# Mutating a minibinder against Immunity protein 35

The target was Immunity protein 35 from *Micromonospora*, or possibly one domain of it.

Target sequence: MPVITEREARRAAEAVLQDMSSVPGMPSLAIMNVEERQACWIVYYQSARYIETGSFLDSLVGNGPILVDRQTGRRHQTGTAQPIDYYVAGRHTCALCTAAQP

Starting binder sequence: MKNIEEVLKRIFKIVFGDEEEAEDYLKRLKNQLAGKGKYILPSGKDENLSESQKKAFKALKKFKKSELAKRADKGEEISDEEVKDFLEAVFAN

Backbone model:
Amino acid sequence: MPVITEREARRAAEAVLQDMSSVPGMPSLAIMNVEERQACWIVYYQSARYIETGSFLDSLVGNGPILVDRQTGRRHQTGTAQPIDYYVAGRHTCALCTAAQP
Amino acid sequence: MKNIEEVLKRIFKIVFGDEEEAEDYLKRLKNQLAGKGKYILPSGKDENLSESQKKAFKALKKFKKSELAKRADKGEEISDEEVKDFLEAVFAN
């Protein structure tokens, strides 16, 4: 079975970030870091300006990473109250992700 | 970030009333800003958040947009009275 590559995961996450950036008042967003797990890619993102400047004033807070399933390419937006591994384990049952994506 | 971090530590100590919890919240924030996935910063939309965690996130968001944060980012000293006044304004409304 094909496995979603890092490049494919970045493209999927960028589509999510594009949609988020279309919300009025939302700054331009960019991928900050990508972490590989057995079951998914974890894509951390921030405001593009924070990535450029490093200034706390430009940062986003409370933004959970985007998960991209390595088997299906399905994208999942995490919550923020639990460790990341909680969301990795529960990614198939995430109501936000299933409701927001076809 | 050092001066911002010191002001945030004082903010969280007041909000949580507990130094250990305040330091944990600050650690989670620093990890999130560094793009590390071990911890995620509790926000106001998550279920099972304590009242202090909700207040801390509100204070954090307001602080980030405040003149106090701009002054701290420039290296200016921020007095304990200014932090207290900031928090009183945040939670007055």
């Amino acid at each position: 079975m094909p496995v979603i590559t890092e490049r494919e995961a970045r493209r999927a996450a960028e589509a999510v970030l594009q949609d988020m950036s279309s919300v009025p008042g939302m700054p331009s967003l960019a991928i900050m870091n990508v972490e590989e797990r057995q079951a998914c890619w974890i894509v951390y993102y921030q405001s593009a300006r924070y990535i450029e400047t490093g200034s706390f004033l430009d940062s986003l807070v409370g933004n959970g990473p985007i998960l991209v399933d390595r088997q299906t390419g399905r994208r999942h937006q995490t919550g923020t109250a639990q460790p990341i591994d909680y969301y990795v384990a529960g990614r198939h049952t995430c109501a936000l992700c299933t409701a927001a994506q076809p | 970030m050092k001066n911002i971090e010191e002001v945030l530590k004082r903010i969280f100590k007041i909000v949580f009333g507990d130094e250990e919890e305040a330091e944990d919240y600050l650690k989670r924030l620093k990890n999130q800003l560094a793009g590390k996935g071990k911890y995620i910063l509790p926000s106001g939309k998550d279920e099972n958040l304590s009242e202090s965690q909700k207040k801390a996130f509100k204070a954090l968001k307001k602080f980030k947009k405040s003149e106090l944060a701009k002054r701290a980012d420039k290296g200016e000293e921020i007095s304990d009275e200014e932090v207290k006044d900031f928090l009183e304004a945040v939670f007055a409304n």

All structures here were computed, so every effect on binding is a prediction rather than a measurement.

## 1. G37V + L41Q

The binder's loop residue G37 hydrogen-bonded through its backbone to target Y44, while L41 grazed target V61, G62 and T80. Predicted binding was weaker, so the starting design remained the baseline. V37 rested against target Y44 and I84 without that bond, and Q41 found no steady partner. Nonpolar contact may have been a poor exchange for the hydrogen bond.

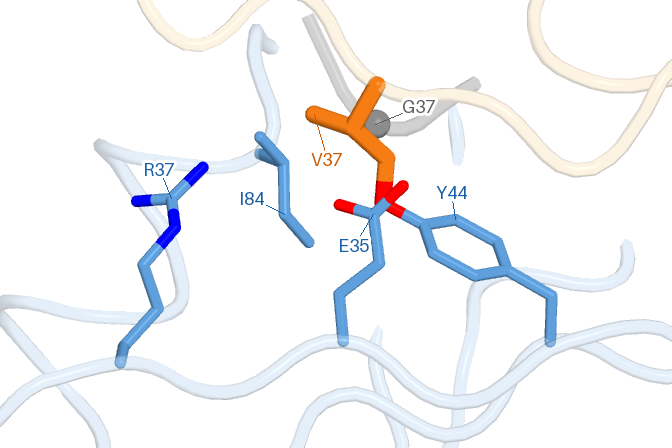
G37V near target E35, R37, Y44 and I84, with the old side chain gray, the new one orange and target residues blue. The close-ups each come from a single predicted structure, whose polar contacts are dashed; a bond that most other predictions lack is treated as absent in the text.

## 2. K38N + D73E

Binder K38, in the same loop, brushed target P83 and I84, and D73, in helix 4, lay against target L57. The pair was predicted to improve binding and became the baseline.

N38 hydrogen-bonded to the backbone of target I84 and D85. E73 kept the L57 contact and added hydrogen bonds to target S55 and the F56 backbone. Asparagine's short amide probably suited the exposed backbone, while glutamate's extra methylene offered reach, though their contributions were not separated.

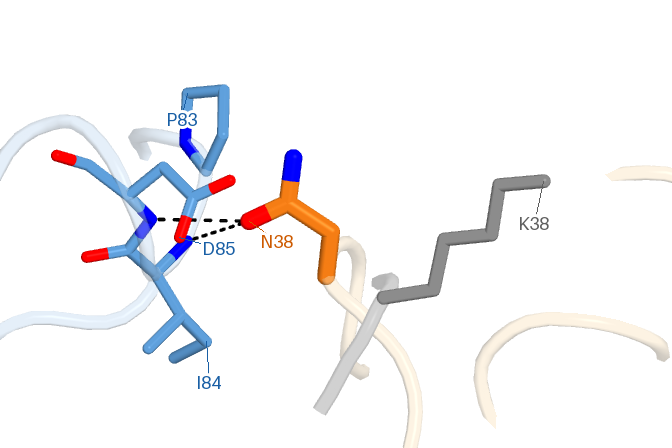
K38N beside target P83, I84 and D85.

## 3. G35V + S43H

The backbone of binder G35 hydrogen-bonded to target N33. Farther along the loop, S43 bonded to target T80 and touched G62. Predicted binding was much weaker. V35 contacted target M32 and N33, and H43 still met G62, but the original bonds vanished. The binder shifted, loosening its N38 contacts, perhaps to accommodate the bulkier side chains.

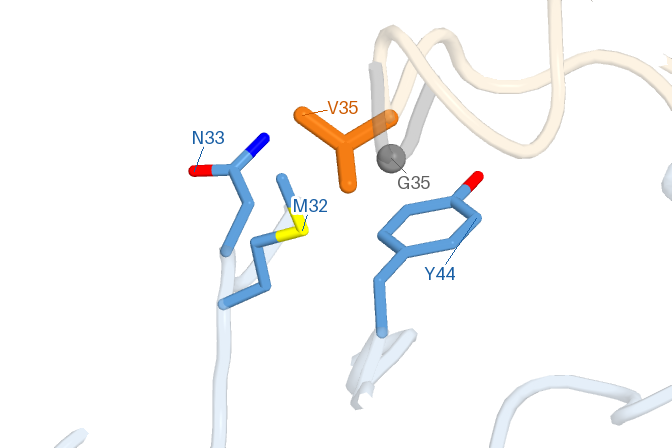
G35V with target M32, N33 and Y44.

## 4. S43I + D46A

Binder loop residues S43 and D46 both hydrogen-bonded to target T80. Replacing them was predicted to be harmful. I43 only skimmed T80, A46 had no lasting contact, and binder N38 lost bonds as well. Neither new side chain can hydrogen-bond, which likely mattered beside a threonine hydroxyl.

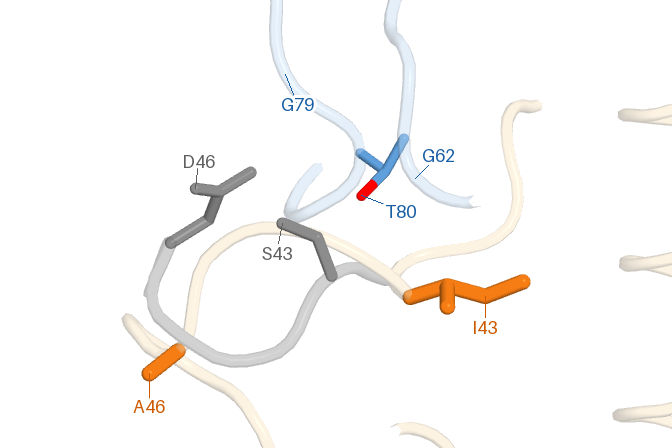
S43I + D46A near target G62, G79 and T80.

## 5. M1V + N38W

The binder's terminal M1 touched target F56, and N38 engaged target P83, I84 and D85. This mutant was expected to be a weaker binder. V1 left F56, and W38 retained only the P83 contact. The large indole apparently could not reproduce the small amide's bonds to the target backbone.

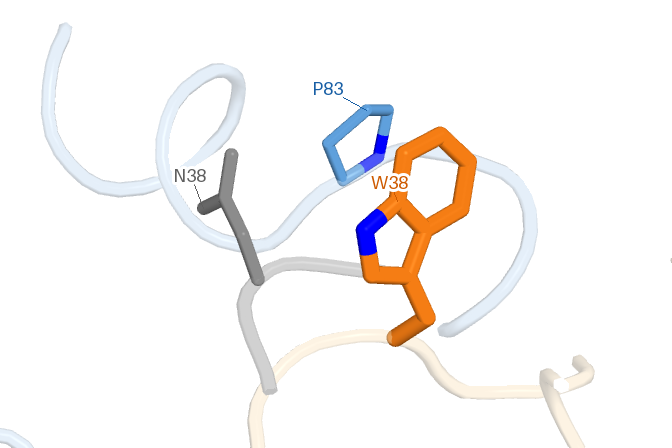
N38W beside target P83, with the old binder laid onto the new pose.

## 6. N38K + I40N

Binder N38 bonded to target I84 and D85, while nearby I40 sat against target T80 and I84. Predicted binding was essentially unchanged, and the baseline was kept. K38 preserved the backbone-to-backbone bond with I84, and N40 hydrogen-bonded to target T78 and the backbone of G79 and Q82. Gains at position 40 may have offset losses at 38.

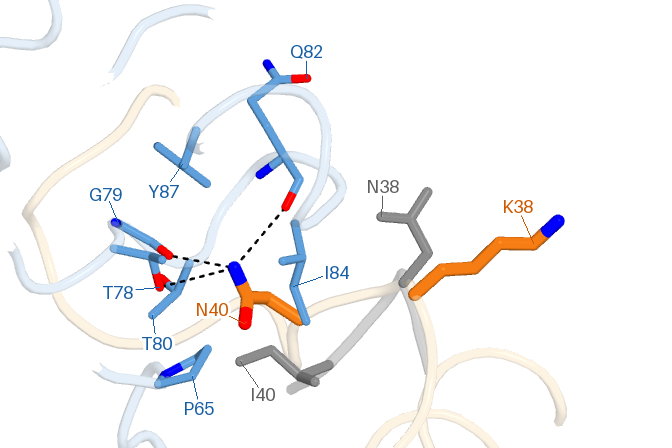
N38K + I40N among target P65, T78, G79, T80, Q82, I84 and Y87.

## 7. Q32G + G35N

In binder helix 2, Q32 touched target V61 and hydrogen-bonded to G62 and N63, while binder G35 bonded to target N33. The mutations were predicted to impair binding. G32 made no steady contact, and N35 leaned on target M32 and Y44 without the N33 bond. Losing the glutamine's bonds was a plausible cost, and glycine can also destabilize a helix.

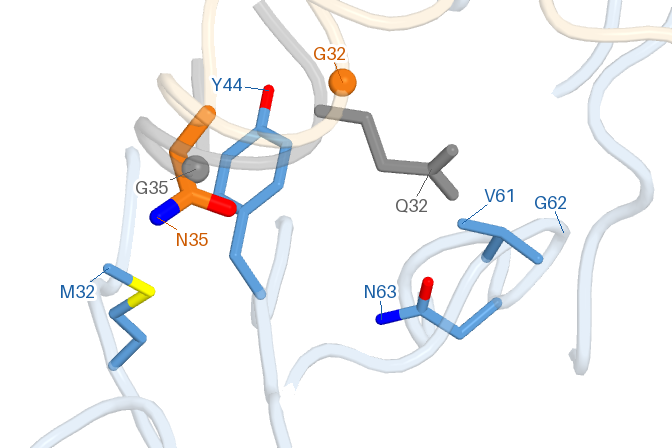
Q32G + G35N with target M32, Y44, V61, G62 and N63.

## 8. Q32K + F57S

Binder Q32 and helix 3 residue F57 both engaged target V61 and G62, with Q32 also bonding to N63. Predicted binding was reduced. K32 held on to V61 and N63 but lost the G62 bond, and S57 fell out of contact. Removing the aromatic ring from this nonpolar patch may have mattered as much as replacing the amide.

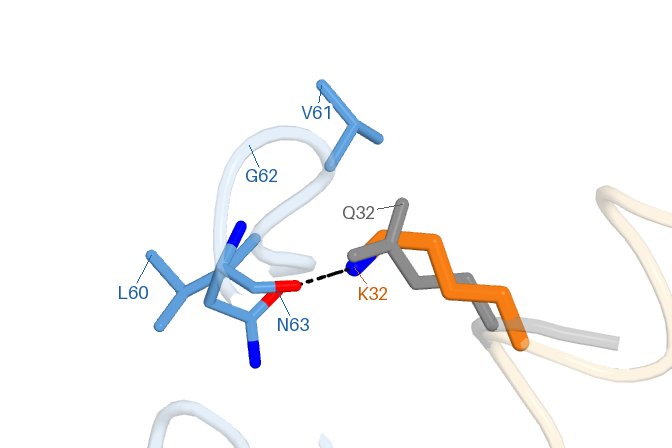
Q32K near target L60, V61, G62 and N63.

## 9. G37W + F63L

Binder G37 bonded to target Y44, and F63, in helix 3, rested on target F56. The mutant was expected to be a far weaker binder. L63 still reached F56, but W37 lay against Y44 without the hydrogen bond, and neighboring binder N38 lost its bonds to target I84. Together with mutant 1, this suggested little room for bulk at position 37.

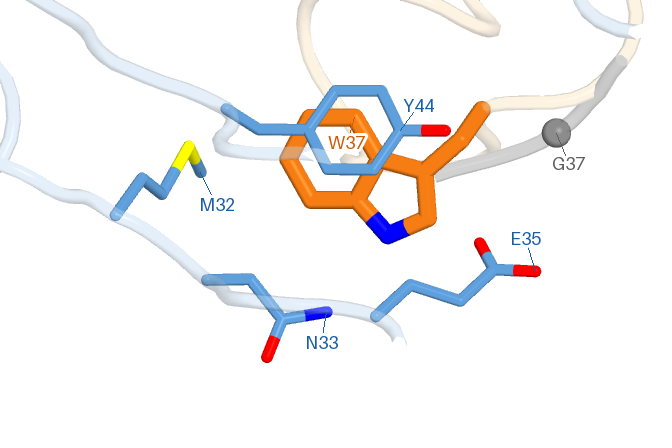
G37W beside target M32, N33, E35 and Y44.

## 10. Q32A + N48D

Binder Q32 bonded to target G62 and N63, whereas loop residue N48 had no regular partner. These mutations were predicted to be harmful. D48 gained a hydrogen bond to target Q82, but A32 lost contact and the binder shifted, breaking bonds from its G37 and N38. The glutamine may have helped hold the adjoining loop in register.

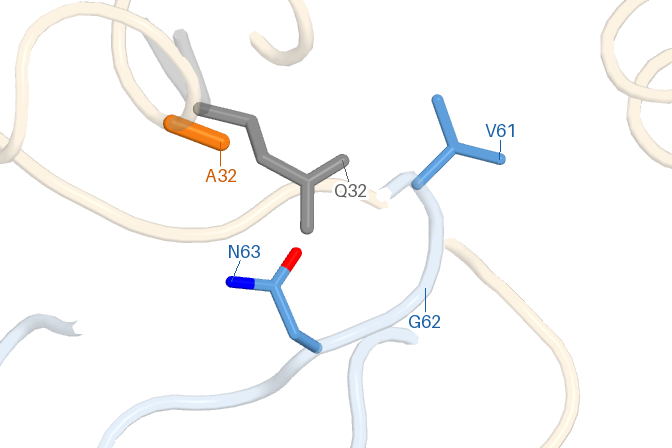
Q32A with target V61, G62 and N63.

## 11. D46P + E73L

Binder D46 bonded to target T80, and E73 engaged target S55, F56 and L57. Predicted binding was weaker. P46 made no steady contact, L73 kept only L57, and the binder moved on the target. Both carboxylates had accepted hydrogen bonds, so their nonpolar replacements probably removed useful anchors.

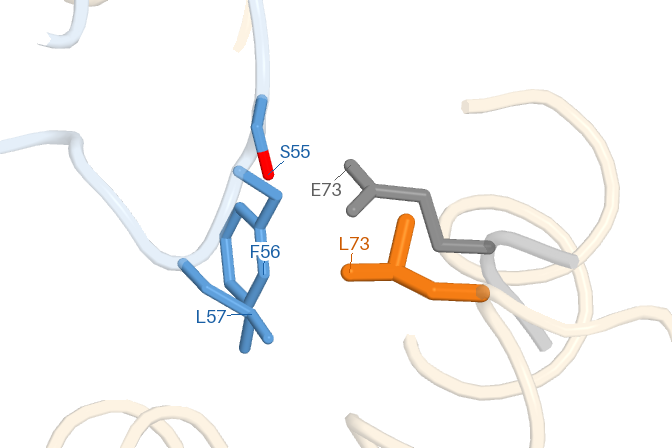
E73L beside target S55, F56 and L57.

## 12. G35S + L41I

Binder G35 bonded to target N33, and L41 lightly touched target V61, G62 and T80. Predicted binding was improved, making this the new baseline. S35 kept the N33 bond while contacting target M32 and Y44, and I41 settled against G62. Serine was perhaps small enough to fit, with the added packing outweighing the loss of binder G37's bond to target Y44.

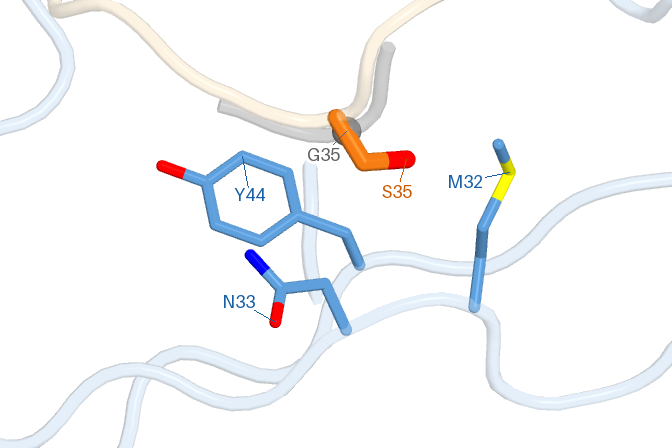
G35S near target M32, N33 and Y44.

## 13. Q32M + K45Y

Binder Q32 still bonded to target G62 and N63, while loop residue K45 had no consistent contact. The pair was predicted to impair binding severely. M32 touched target V61 without hydrogen-bonding, and Y45 merely grazed G62. Methionine is close to glutamine in size, which pointed to the missing amide, although the tyrosine could have contributed.

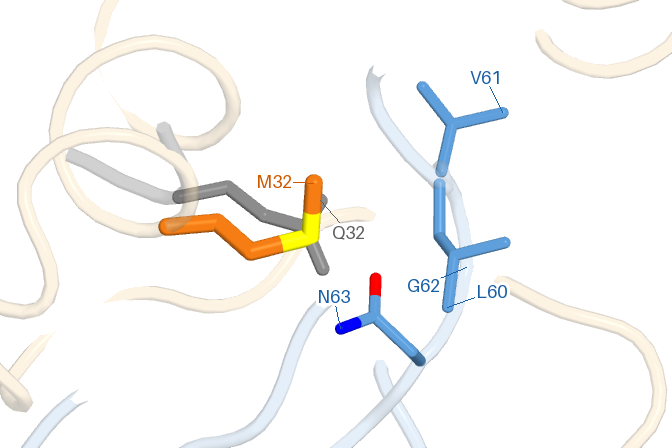
Q32M with target L60, V61, G62 and N63.

## 14. A69L + E73R

In binder helix 4, A69 brushed target L57, and E73 bonded to target S55 and F56. Predicted binding was greatly reduced. The mutant could not be placed reliably on the target, so no contacts were available to explain why. Crowding and charge reversal were both possibilities.

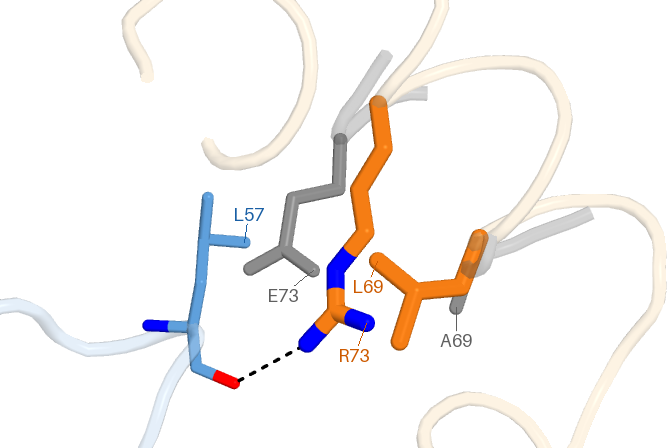
A69L + E73R near target L57, with the old binder superimposed on the new pose.

## 15. L49H + K64Q

Binder loop residue L49 skimmed target A81. In helix 3, K64 touched target F56 and V61 and bonded to the S59 backbone. This mutant was expected to be a weaker binder. H49 gained a hydrogen bond to target T80, and Q64 bonded to F56 and S59, while binder L33 lost its bond to target Y50. These mixed changes did not clearly explain the outcome.

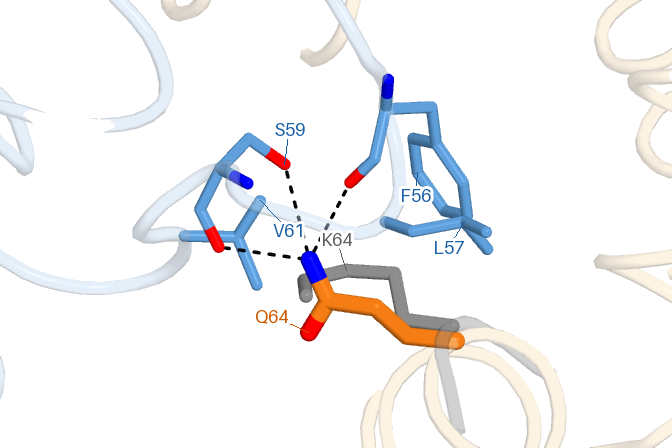
K64Q beside target F56, L57, S59 and V61.

## 16. I41F + K45T

Binder I41 lay against target G62, and K45 had no steady partner. Predicted binding was reduced. F41 traded G62 for backbone hydrogen bonds with target T80, and T45 stayed unengaged. Binder L33 and S35 lost their bonds to target Y50 and N33, respectively, suggesting that fitting the ring disturbed the loop's other end.

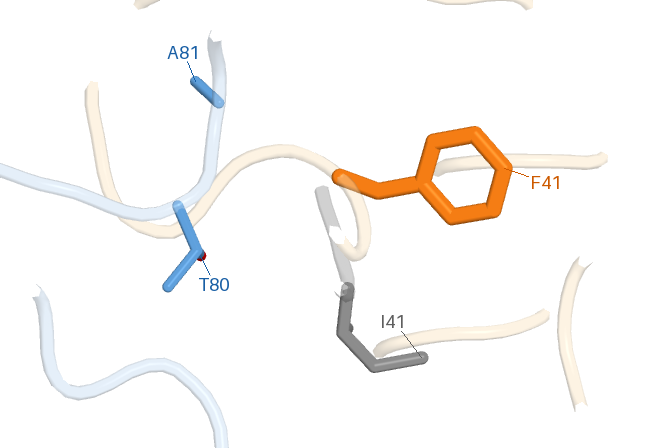
I41F near target T80 and A81, with the old binder overlaid on the new pose.

## 17. S35G + I40L

Binder S35 touched target M32 and Y44 and bonded to N33, while I40 contacted target T80 and I84. Predicted binding was stronger, and both mutations were kept.

G35 preserved the N33 bond, and L40 extended its contacts to Y44. Binder G37 regained its bond to target Y44 and I41 gained one to target T80, though binder L33 and S43 gave up some bonding. Removing the serine may have opened space around Y44 that suited leucine's different branching.

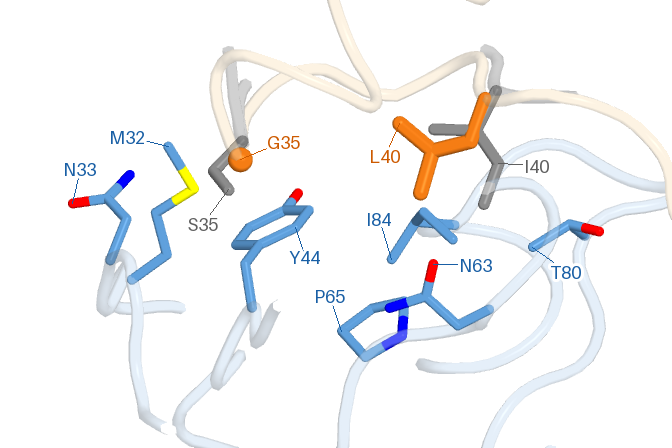
S35G + I40L among target M32, N33, Y44, N63, P65, T80 and I84.

## The final design

Mutant 17 was the best overall, with a confidently modeled interface and much stronger predicted binding than the start. It carried K38N + I40L + L41I + D73E, position 35 having returned to glycine.

Final binder sequence: MKNIEEVLKRIFKIVFGDEEEAEDYLKRLKNQLAGKGNYLIPSGKDENLSESQKKAFKALKKFKKSELAKRAEKGEEISDEEVKDFLEAVFAN

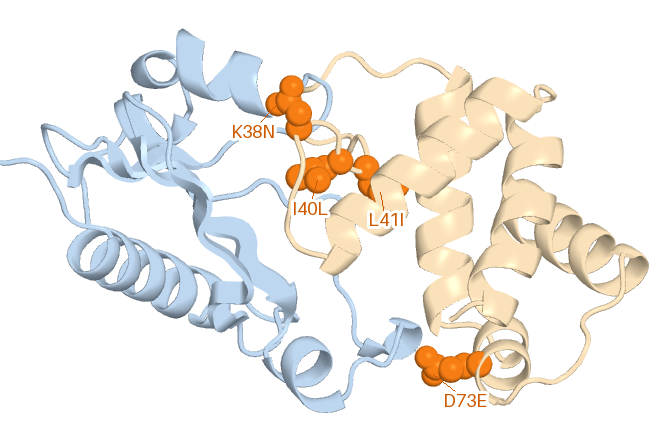
The final complex, with the target pale blue, the binder pale orange and side chains that differ from the start as orange spheres.

## What this target wants from a binder

Because mutations came in pairs, preferences at single positions are inferences. Along the binder's loop, the predictions favored glycine or serine at 35 and glycine at 37, letting the backbone approach target N33 and Y44. They favored asparagine at 38 for the backbone of target I84 and D85, and aliphatic residues at 40 and 41, although asparagine at 40 appeared tolerable. Small polar side chains at 43 and 46 suited the region around target T80.

On the helices, the predictions favored glutamine at 32 for target G62 and N63, and glutamate at 73 for target S55 and the F56 backbone. Binder M1, I4, L8, F57, L60 and F63, together with K64, supplied a largely nonpolar cover for target F56 and V61.

The predictions argued against bulk at binder positions 35 and 37, aromatic rings at 38 and 41, and removing the hydrogen-bonding groups at 32, 43, 46 or 73. A new contact seldom compensated for disturbing the loop's existing hydrogen bonds.